# Mutations in an antibody Fv directed at a cyclophilin-like protein

The target is a cyclophilin TM1367-like domain-containing protein from an Acidobacteriota bacterium. Its binding site spans strands, loops and short helical segments.

Target sequence: MAQSLTHKIKLIIGGLEFQAQLNDSKTARAVWKKLPLTERGQFWGEEIYFSIPVKEPPENPLEVVDKGTLAYWPPGNAMCIFWGPTPMSHGKECRPASPVNVIGEITSDLSLLKTLTNANVTVEKVE

Starting Fv sequences: VH: QVQLQQPGAELVKPGASVRLSCKASGYTSTYLIIYWVRQRPGQGLQSIGGIDLRSGRANFNERFKTKATLTVDKSSSIAYLQLNSLTSEDSAVYYCTRGVYGRGRNSNSYWGQGTLVTVSA VL: DIQMTQTTSSLSASLGDRVTISCRASQDLYYYLNWYQQKPDGTVKLLIYYASRLYSGVSSRFSGSGSGTDYSLTIKNLEQEDIATYFCQQALLNPFTFGGGTKLEIK

Structure prediction before any mutation:
Amino acid sequence: MAQSLTHKIKLIIGGLEFQAQLNDSKTARAVWKKLPLTERGQFWGEEIYFSIPVKEPPENPLEVVDKGTLAYWPPGNAMCIFWGPTPMSHGKECRPASPVNVIGEITSDLSLLKTLTNANVTVEKVE
Amino acid sequence: QVQLQQPGAELVKPGASVRLSCKASGYTSTYLIIYWVRQRPGQGLQSIGGIDLRSGRANFNERFKTKATLTVDKSSSIAYLQLNSLTSEDSAVYYCTRGVYGRGRNSNSYWGQGTLVTVSA
Amino acid sequence: DIQMTQTTSSLSASLGDRVTISCRASQDLYYYLNWYQQKPDGTVKLLIYYASRLYSGVSSRFSGSGSGTDYSLTIKNLEQEDIATYFCQQALLNPFTFGGGTKLEIK
């Protein structure tokens, strides 16, 4: 409900554009206030993460997330983008290094994420 | 048993490039990310970067972005570190090491023997 | 990058002694801290991961402790084979940086 939809954003990752949205969590609202962001991301399996100027505690943290999830990883003050298995995963699950706050999801086609070789990320408000 | 094989030494001239190899064998079912670490004479360990042998995706330490390139040969499971425009400051031992991940674990459990690079006229 | 500091660059001790090697990080590591042993021949081995977990096959004479920004490696009942340089490494954020090392000598 509160975490399902409020703010549309655009992700530009490695020069490719993806539509996404942030949910209504406290962490997601804190991220929204800091947009736009441009950061050098890092790959970790089928995940990109990058430090952001947001410091939030754990908020309903999850050990496994769905493909296309946007999350926040408190130990690294990092935004995370998942599209498949990570080095921590069992099988095809998306498993962060430690529990994350889910802050949103990619709403456009995920298939181009598999082609990425550049992890530079820009996060922008759409509205 | 996981093994990382590196050549023992390389002698190169200033201004040249060298490509160091790290052959991985004895795989487990976990991800195979090969990290490179430099140790200059009498100094500590410096992370250079890492590369995923399956995807070819690399993460670099920004300090090495113009000096170093990471690549893989996926079919032979060999990771490569290429060092460009060598100077005497690049003389060091270069280790490859394998990252191991799990609950609470993010560590370099397996290390190659290191390759001694000597840059000399 | 996260800075890792080992203020003691060398340490001299006797066989049978207990020694403690300190490591400080520039930010909280949430226990993502490893310890490595580098023998004089250059061989590097993992000793401790996640601040306090003993890696498989490593002697129980080694132990790790600490939290936040301050971590320690303890070696008890020192043996000749413990002559080495010991490095901490933060395992939280790339690049996974190392401390400067502490060289242990047996007098």
């Amino acid at each position: 409900m509160a975490q399902s939809l409020t703010h549309k954003i655009k992700l530009i990752i490695g020069g490719l554009e993806f539509q996404a949205q942030l949910n209504d969590s406290k962490t997601a609202r804190a991220v929204w206030k800091k947009l736009p962001l441009t950061e050098r991301g890092q790959f970790w399996g089928e995940e990109i993460y990058f430090s952001i100027p947001v410091k939030e505690p754990p908020e309903n943290p999850l050990e496994v997330v769905d493909k296309g999830t946007l999350a926040y990883w408190p130990p690294g003050n990092a935004m995370c983008i998942f599209w498949g298995p990570t080095p921590m995963s069992h099988g095809k699950e998306c498993r962060p290094a430690s529990p994350v706050n889910v802050i949103g999801e990619i709403t456009s086609d995920l298939s181009l994420l598999k082609t990425l070789t550049n992890a530079n990320v820009t996060v922008e408000k759409v509205e | 048993q996981v093994q990382l094989q590196q050549p023992g030494a390389e002698l190169v001239k200033p201004g040249a490039s060298v490509r160091l190899s790290c052959k991985a064998s004895g795989y487990t079912s976990t991800y195979l990310i090969i990290y490179w670490v430099r140790q200059r004479p009498g100094q500590g360990l410096q992370s250079i970067g890492g590369i995923d042998l399956r995807s070819g995706r690399a993460n670099f330490n920004e300090r090495f972005k113009t000096k170093a390139t990471l690549t893989v040969d996926k079919s032979s499971s060999i990771a490569y570190l290429q060092l460009n425009s060598l100077t005497s400051e690049d003389s060091a031992v270069y280790y490859c090491t394998r990252g191991v991940y799990g609950r609470g674990r993010n560590s370099n459990s397996y290390w190659g023997q290191g390759t001694l690079v000597t840059v000399s006229a | 990058d996260i800075q890792m500091t080992q203020t003691t660059s060398s340490l001299s001790a006797s066989l049978g002694d207990r020694v403690t090697i300190s490591c400080r990080a520039s930010q909280d590591l949430y226990y993502y801290l490893n310890w490595y042993q580098q023998k004089p021949d250059g061989t590097v081995k993992l000793l401790i991961y996640y601040a306090s977990r003993l890696y498989s096959g490593v002697s129980s004479r080694f132990s790790g402790s600490g939290s936040g920004t301050d971590y320690s490696l303890t070696i008890k009942n020192l043996e000749q084979e413990d002559i080495a340089t010991y490095f901490c490494q933060q395992a939280l954020l790339n690049p996974f940086t190392f401390g400067g090392g502490t060289k242990l000598e047996i007098k």

All structures and binding outcomes described here are computed, not measured. Numbering is sequential along each chain, and antibody residues are marked heavy or light.

In the starting model, the heavy chain meets the target around F43, W44 and P87, while the light chain lies against target Y49, W73 and P75. Each variant is built on the running best and compared with it.

## Heavy R57E

Heavy R57, in CDR-H2, rests against target F43 and hydrogen-bonds to the backbone of target K114 and L116. In the mutant, predicted binding is greatly diminished, and the starting design remains the running best. No reliable pose emerges. Glutamate cannot donate hydrogen bonds to backbone carbonyls as arginine can, which probably contributes to the loss.

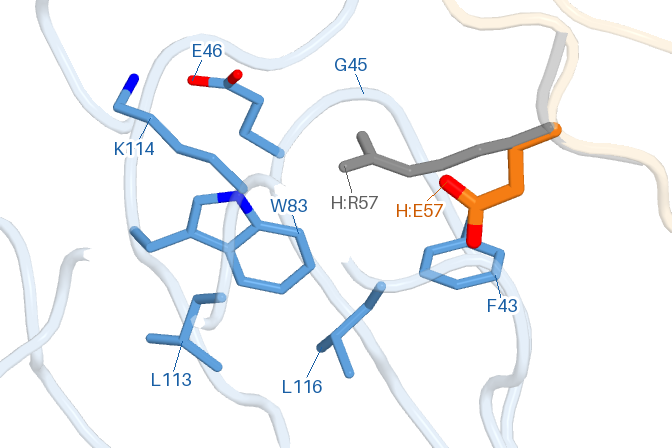
Heavy R57E is overlaid on the earlier pose near target F43, K114 and L116, with the old side chain gray, the new one orange and target residues blue. Throughout, dashed lines are the polar contacts of just the one model drawn; the text counts only contacts that most of the models share.

## Heavy Y31F

Heavy Y31, in CDR-H1, contacts target G45, T86 and P87 and hydrogen-bonds to the backbone of target P85. Swapping in phenylalanine gives a stronger predicted binder, which becomes the running best. The ring keeps its neighbours and now packs against P85, suggesting that this proline-rich loop suits a nonpolar group. Elsewhere, light Y32 gains contact with target W73 and a hydrogen bond to target S98, while light N94 loses its bond to target Y49.

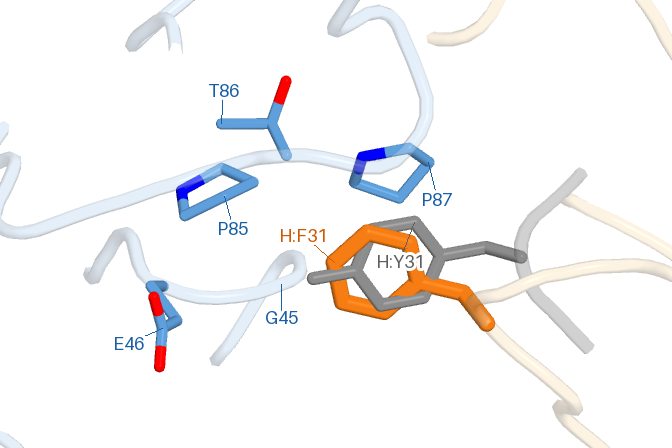
Heavy Y31F is shown with target G45, P85, T86 and P87.

## Heavy R57Y

This variant places an aromatic ring where heavy R57 spans target F43 and the K114 and L116 backbone. It is a heavy loss for predicted binding and is not retained. The model finds no dependable placement for the Fv. Taken with the glutamate result, this suggests that the position needs the reach, positive charge or hydrogen-bond donors of arginine.

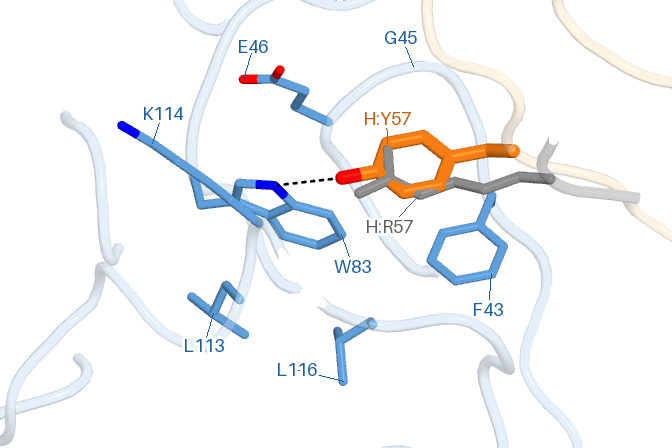
Heavy R57Y is shown with target F43, K114 and L116.

## Light Y32R

Light Y32, in CDR-L1, lies against target W73 and hydrogen-bonds to target S98. The effect of arginine is to reduce predicted binding sharply, so the running best stands. The bound arrangement is uncertain, but a flexible, charged side chain is plausibly a poor substitute for a ring beside the tryptophan.

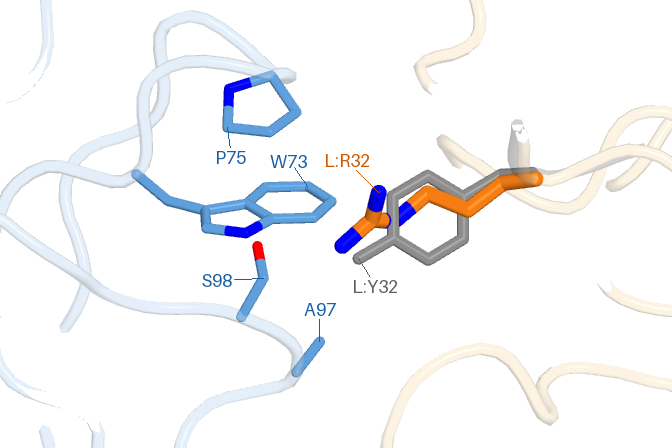
Light Y32R is overlaid on the earlier pose near target W73, P75 and S98.

## Light L93F

Light L93, in CDR-L3, contacts only target G76. Against the running best, the variant is predicted to bind more strongly, and it is carried forward. Phenylalanine extends to target Q42, Y49 and S51 while keeping G76. The backbones of light L92 and N94 also gain hydrogen bonds to target Y49 and Q42, respectively. The larger ring appears to fill space over the strands and seat the loop more closely.

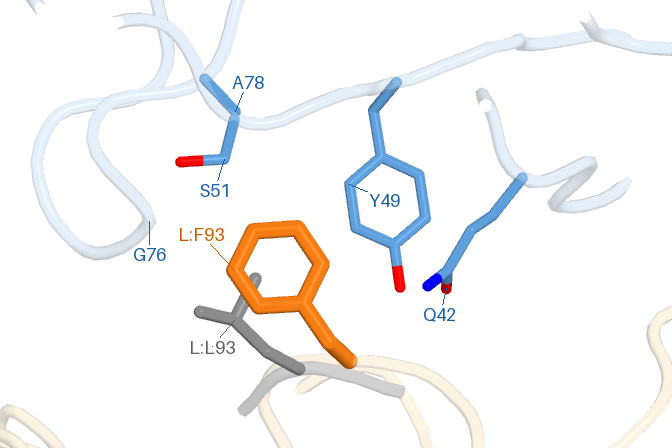
Light L93F is shown with target Q42, Y49, S51 and G76.

## Heavy G104Q

Heavy G104, in CDR-H3, only grazes target W44 and A97. The mutant shows greatly diminished predicted binding and is set aside. The pose shifts, and although heavy Y101 gains contact with target P87, the glutamine finds no lasting partner. Glycine may allow a loop conformation or close approach that a larger residue prevents.

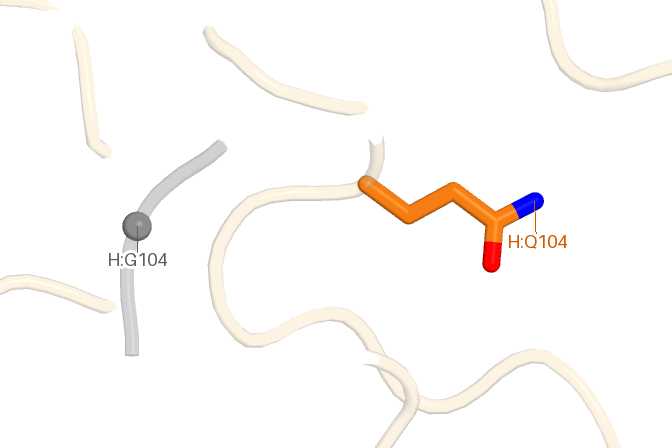
Heavy G104Q is shown with the old binder overlaid on the new pose and no target residue near enough to draw.

## Light F93W

Light F93 covers target Q42, Y49, S51 and G76. Swapping in tryptophan leaves a weaker predicted binder, so phenylalanine stays. The indole additionally reaches target F50 and A78, and heavy Y101 gains contact with target P87, but the backbone hydrogen bond from light L92 to target Y49 disappears. The extra bulk probably displaces the loop, costing more than the wider contact returns.

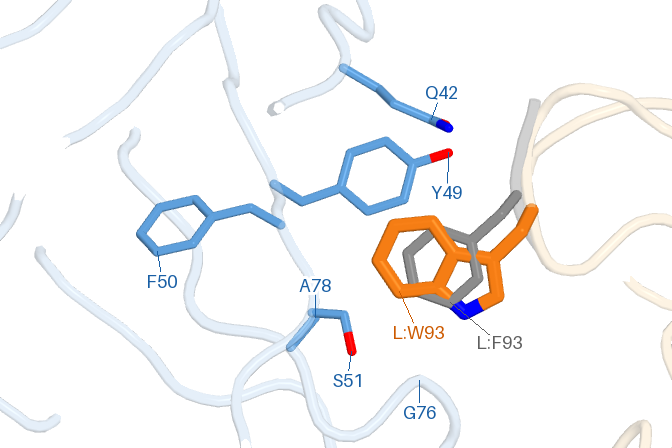
Light F93W is shown with target Q42, Y49, F50, S51, G76 and A78.

## Light Y30H + Y32F

In CDR-L1, light Y30 touches target P75, while light Y32 contacts target W73 and P75 and hydrogen-bonds to target S98. The pair counts as a gain for predicted binding and joins the running best. Both new rings preserve the packing, and the S98 bond is lost. The hydroxyls thus seem dispensable, but the contacts do not explain the gain, and neither mutation can be credited alone.

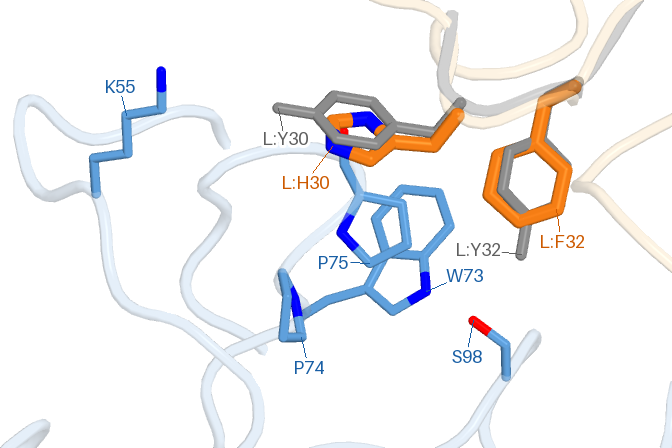
Light Y30H + Y32F is shown with target W73, P75 and S98.

## Light L92A

Light L92, in CDR-L3, sits against target W73 and P75, and its backbone hydrogen-bonds to target Y49. Shortening it to alanine reduces predicted binding severely, and leucine is kept. No trustworthy pose results. A methyl group is probably too small to cover this hydrophobic patch.

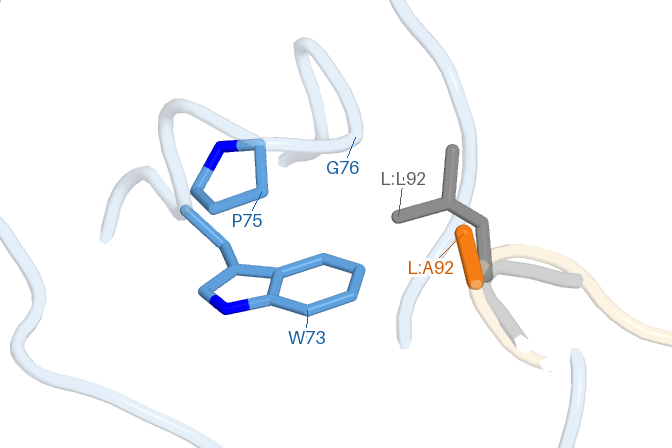
Light L92A is overlaid on the earlier pose near target W73, P75 and G76.

## Light L92I

The same leucine, packed against target W73 and P75, is here exchanged for its isomer. Relative to the running best, predicted binding is about equivalent, and the mutation is not adopted. Isoleucine keeps the W73 contact and the backbone bond to target Y49 but loses P75. Hydrophobic bulk seems to matter more here than exact branching.

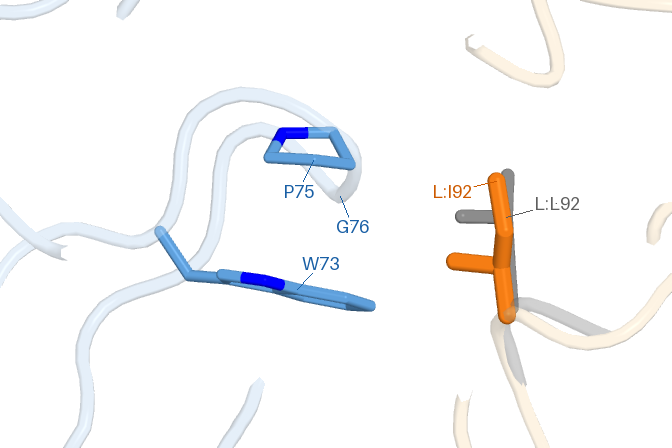
Light L92I is shown with target W73, P75 and G76.

## Light D28E

Light D28, in CDR-L1, makes only marginal contact with target P75. Predicted binding is essentially preserved in the mutant, and the running best is unchanged. Glutamate makes no persistent contact, and heavy E62 in the framework loses its packing against target R40. A peripheral substitution that conserves charge plausibly has little to disturb.

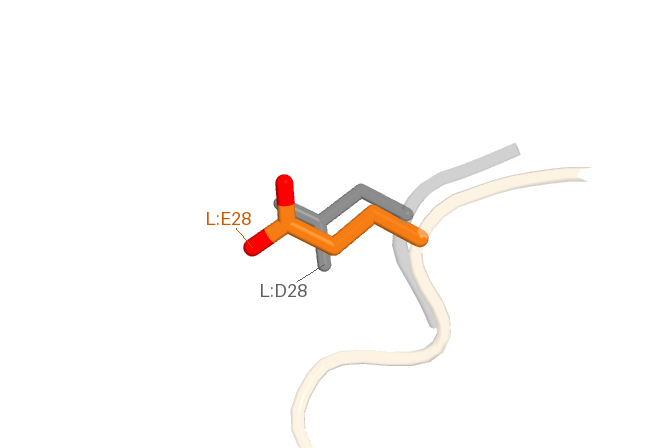
Light D28E is shown with no target residue near enough to draw.

## Light F93I

In the running best, light F93 lies over target Y49, S51 and G76. Swapping in isoleucine yields a far weaker predicted binder, which is discarded. The new side chain merely brushes S51 and G76, and light L92 loses its backbone bond to Y49, although light N94 gains packing and a hydrogen bond with target Q42. Alongside leucine and tryptophan, this result suggests a preference for a flat ring of intermediate size.

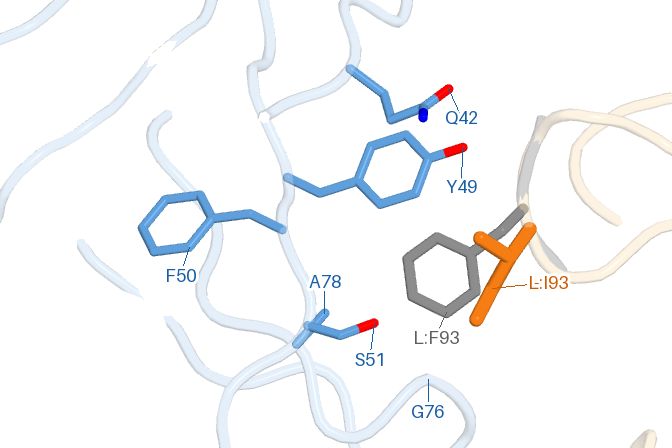
Light F93I is shown with target Q42, Y49, S51 and G76.

## Heavy D52W + light F32P

Heavy D52, in CDR-H2, scarcely reaches target G45, while light F32 contacts target W73 and P75. The combination is a large loss for predicted binding and is not kept. Tryptophan meets target W44 and P87, whereas proline has no stable contact. Heavy R105 loses its packing and backbone hydrogen bond with target W44 and its salt bridge to target E47. Heavy R103 instead pairs with E47 and contacts target W44 and Y49. Either the missing light-chain ring or the rearranged CDR-H3 could be responsible, and the effects of the two mutations cannot be separated.

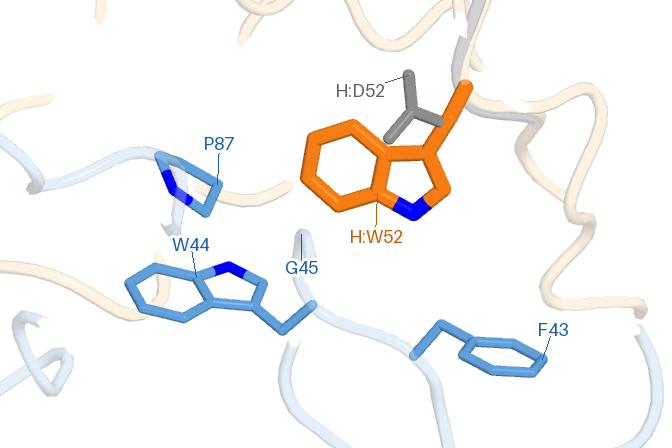
Heavy D52W is shown with target F43, W44, G45 and P87.

## Heavy N59I

Heavy N59, in CDR-H2, contacts target Q42 and hydrogen-bonds to the backbone of target F43. The effect of isoleucine is a steep drop in predicted binding, so asparagine stays. The new residue only skims F43, and heavy E62 no longer packs against target R40. The likely cause is that a nonpolar side chain cannot hydrogen-bond to the strand.

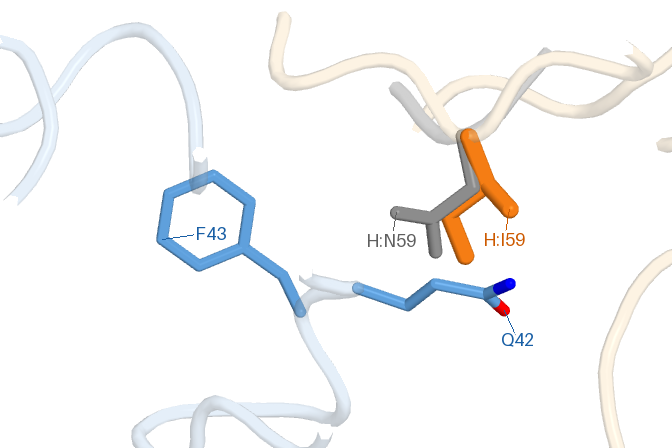
Heavy N59I is shown with target Q42 and F43.

## Heavy N59K

Lysine here replaces the asparagine that engages target Q42 and the F43 backbone. Compared with the running best, the variant is predicted to be far weaker and is not retained. It has no well-defined pose. Lysine can donate hydrogen bonds, so this result, together with isoleucine, suggests that the short, neutral amide is what fits.

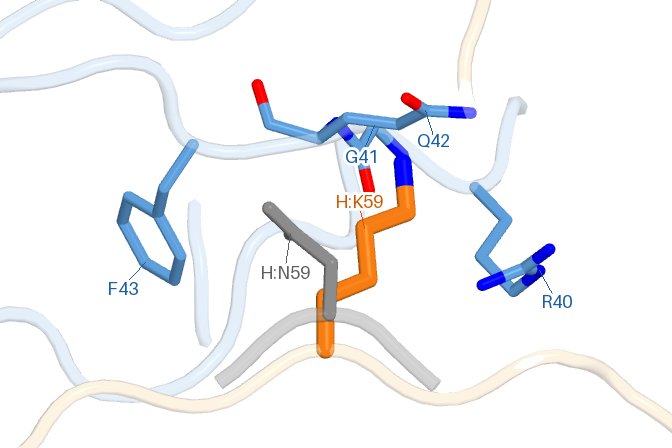
Heavy N59K is overlaid on the earlier pose near target R40, Q42 and F43.

## Heavy Y31F + light Y30H + light Y32F + light L93F

The overall best design carries these four mutations. Its predicted binding is far better than that of the starting Fv, and its interface is modelled with confidence.

Final Fv sequences: VH: QVQLQQPGAELVKPGASVRLSCKASGYTSTFLIIYWVRQRPGQGLQSIGGIDLRSGRANFNERFKTKATLTVDKSSSIAYLQLNSLTSEDSAVYYCTRGVYGRGRNSNSYWGQGTLVTVSA VL: DIQMTQTTSSLSASLGDRVTISCRASQDLHYFLNWYQQKPDGTVKLLIYYASRLYSGVSSRFSGSGSGTDYSLTIKNLEQEDIATYFCQQALFNPFTFGGGTKLEIK

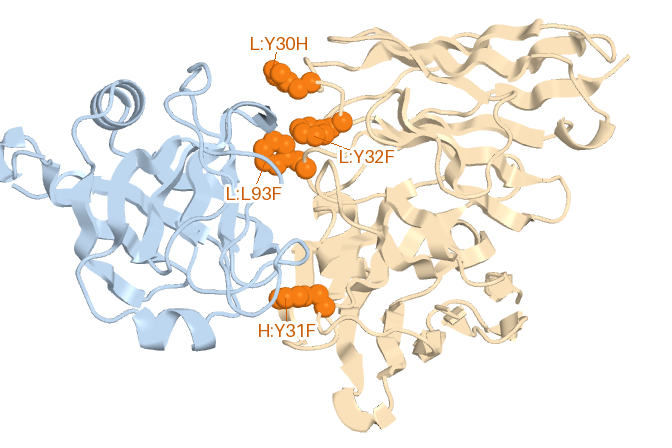
The final complex is shown with the target pale blue, the binder pale orange and the side chains that differ from the start as orange spheres.

## What the predictions favour

On the heavy chain, the predictions favour arginine at 57 and asparagine at 59, both hydrogen-bonded to the target backbone, along with phenylalanine at 31 against the target P85–P87 loop and glycine at 104. The final model also places heavy Y101 and R105 against target W44, with salt bridges from heavy R105 to target E47 and heavy E62 to target R40, although no variant tests these positions.

On the light chain, they favour hydrophobic cover for target W73 and P75: an aromatic ring at 32, accompanied by histidine at 30, and leucine or isoleucine at 92. Phenylalanine fits best at light 93, over target Y49, S51 and G76.

The predictions argue against replacing the backbone-binding residues of CDR-H2, putting a long side chain at heavy 104, introducing arginine at light 32 or shrinking light 92. At light 93, they disfavour both aliphatic side chains and tryptophan, even though tryptophan touches more of the target.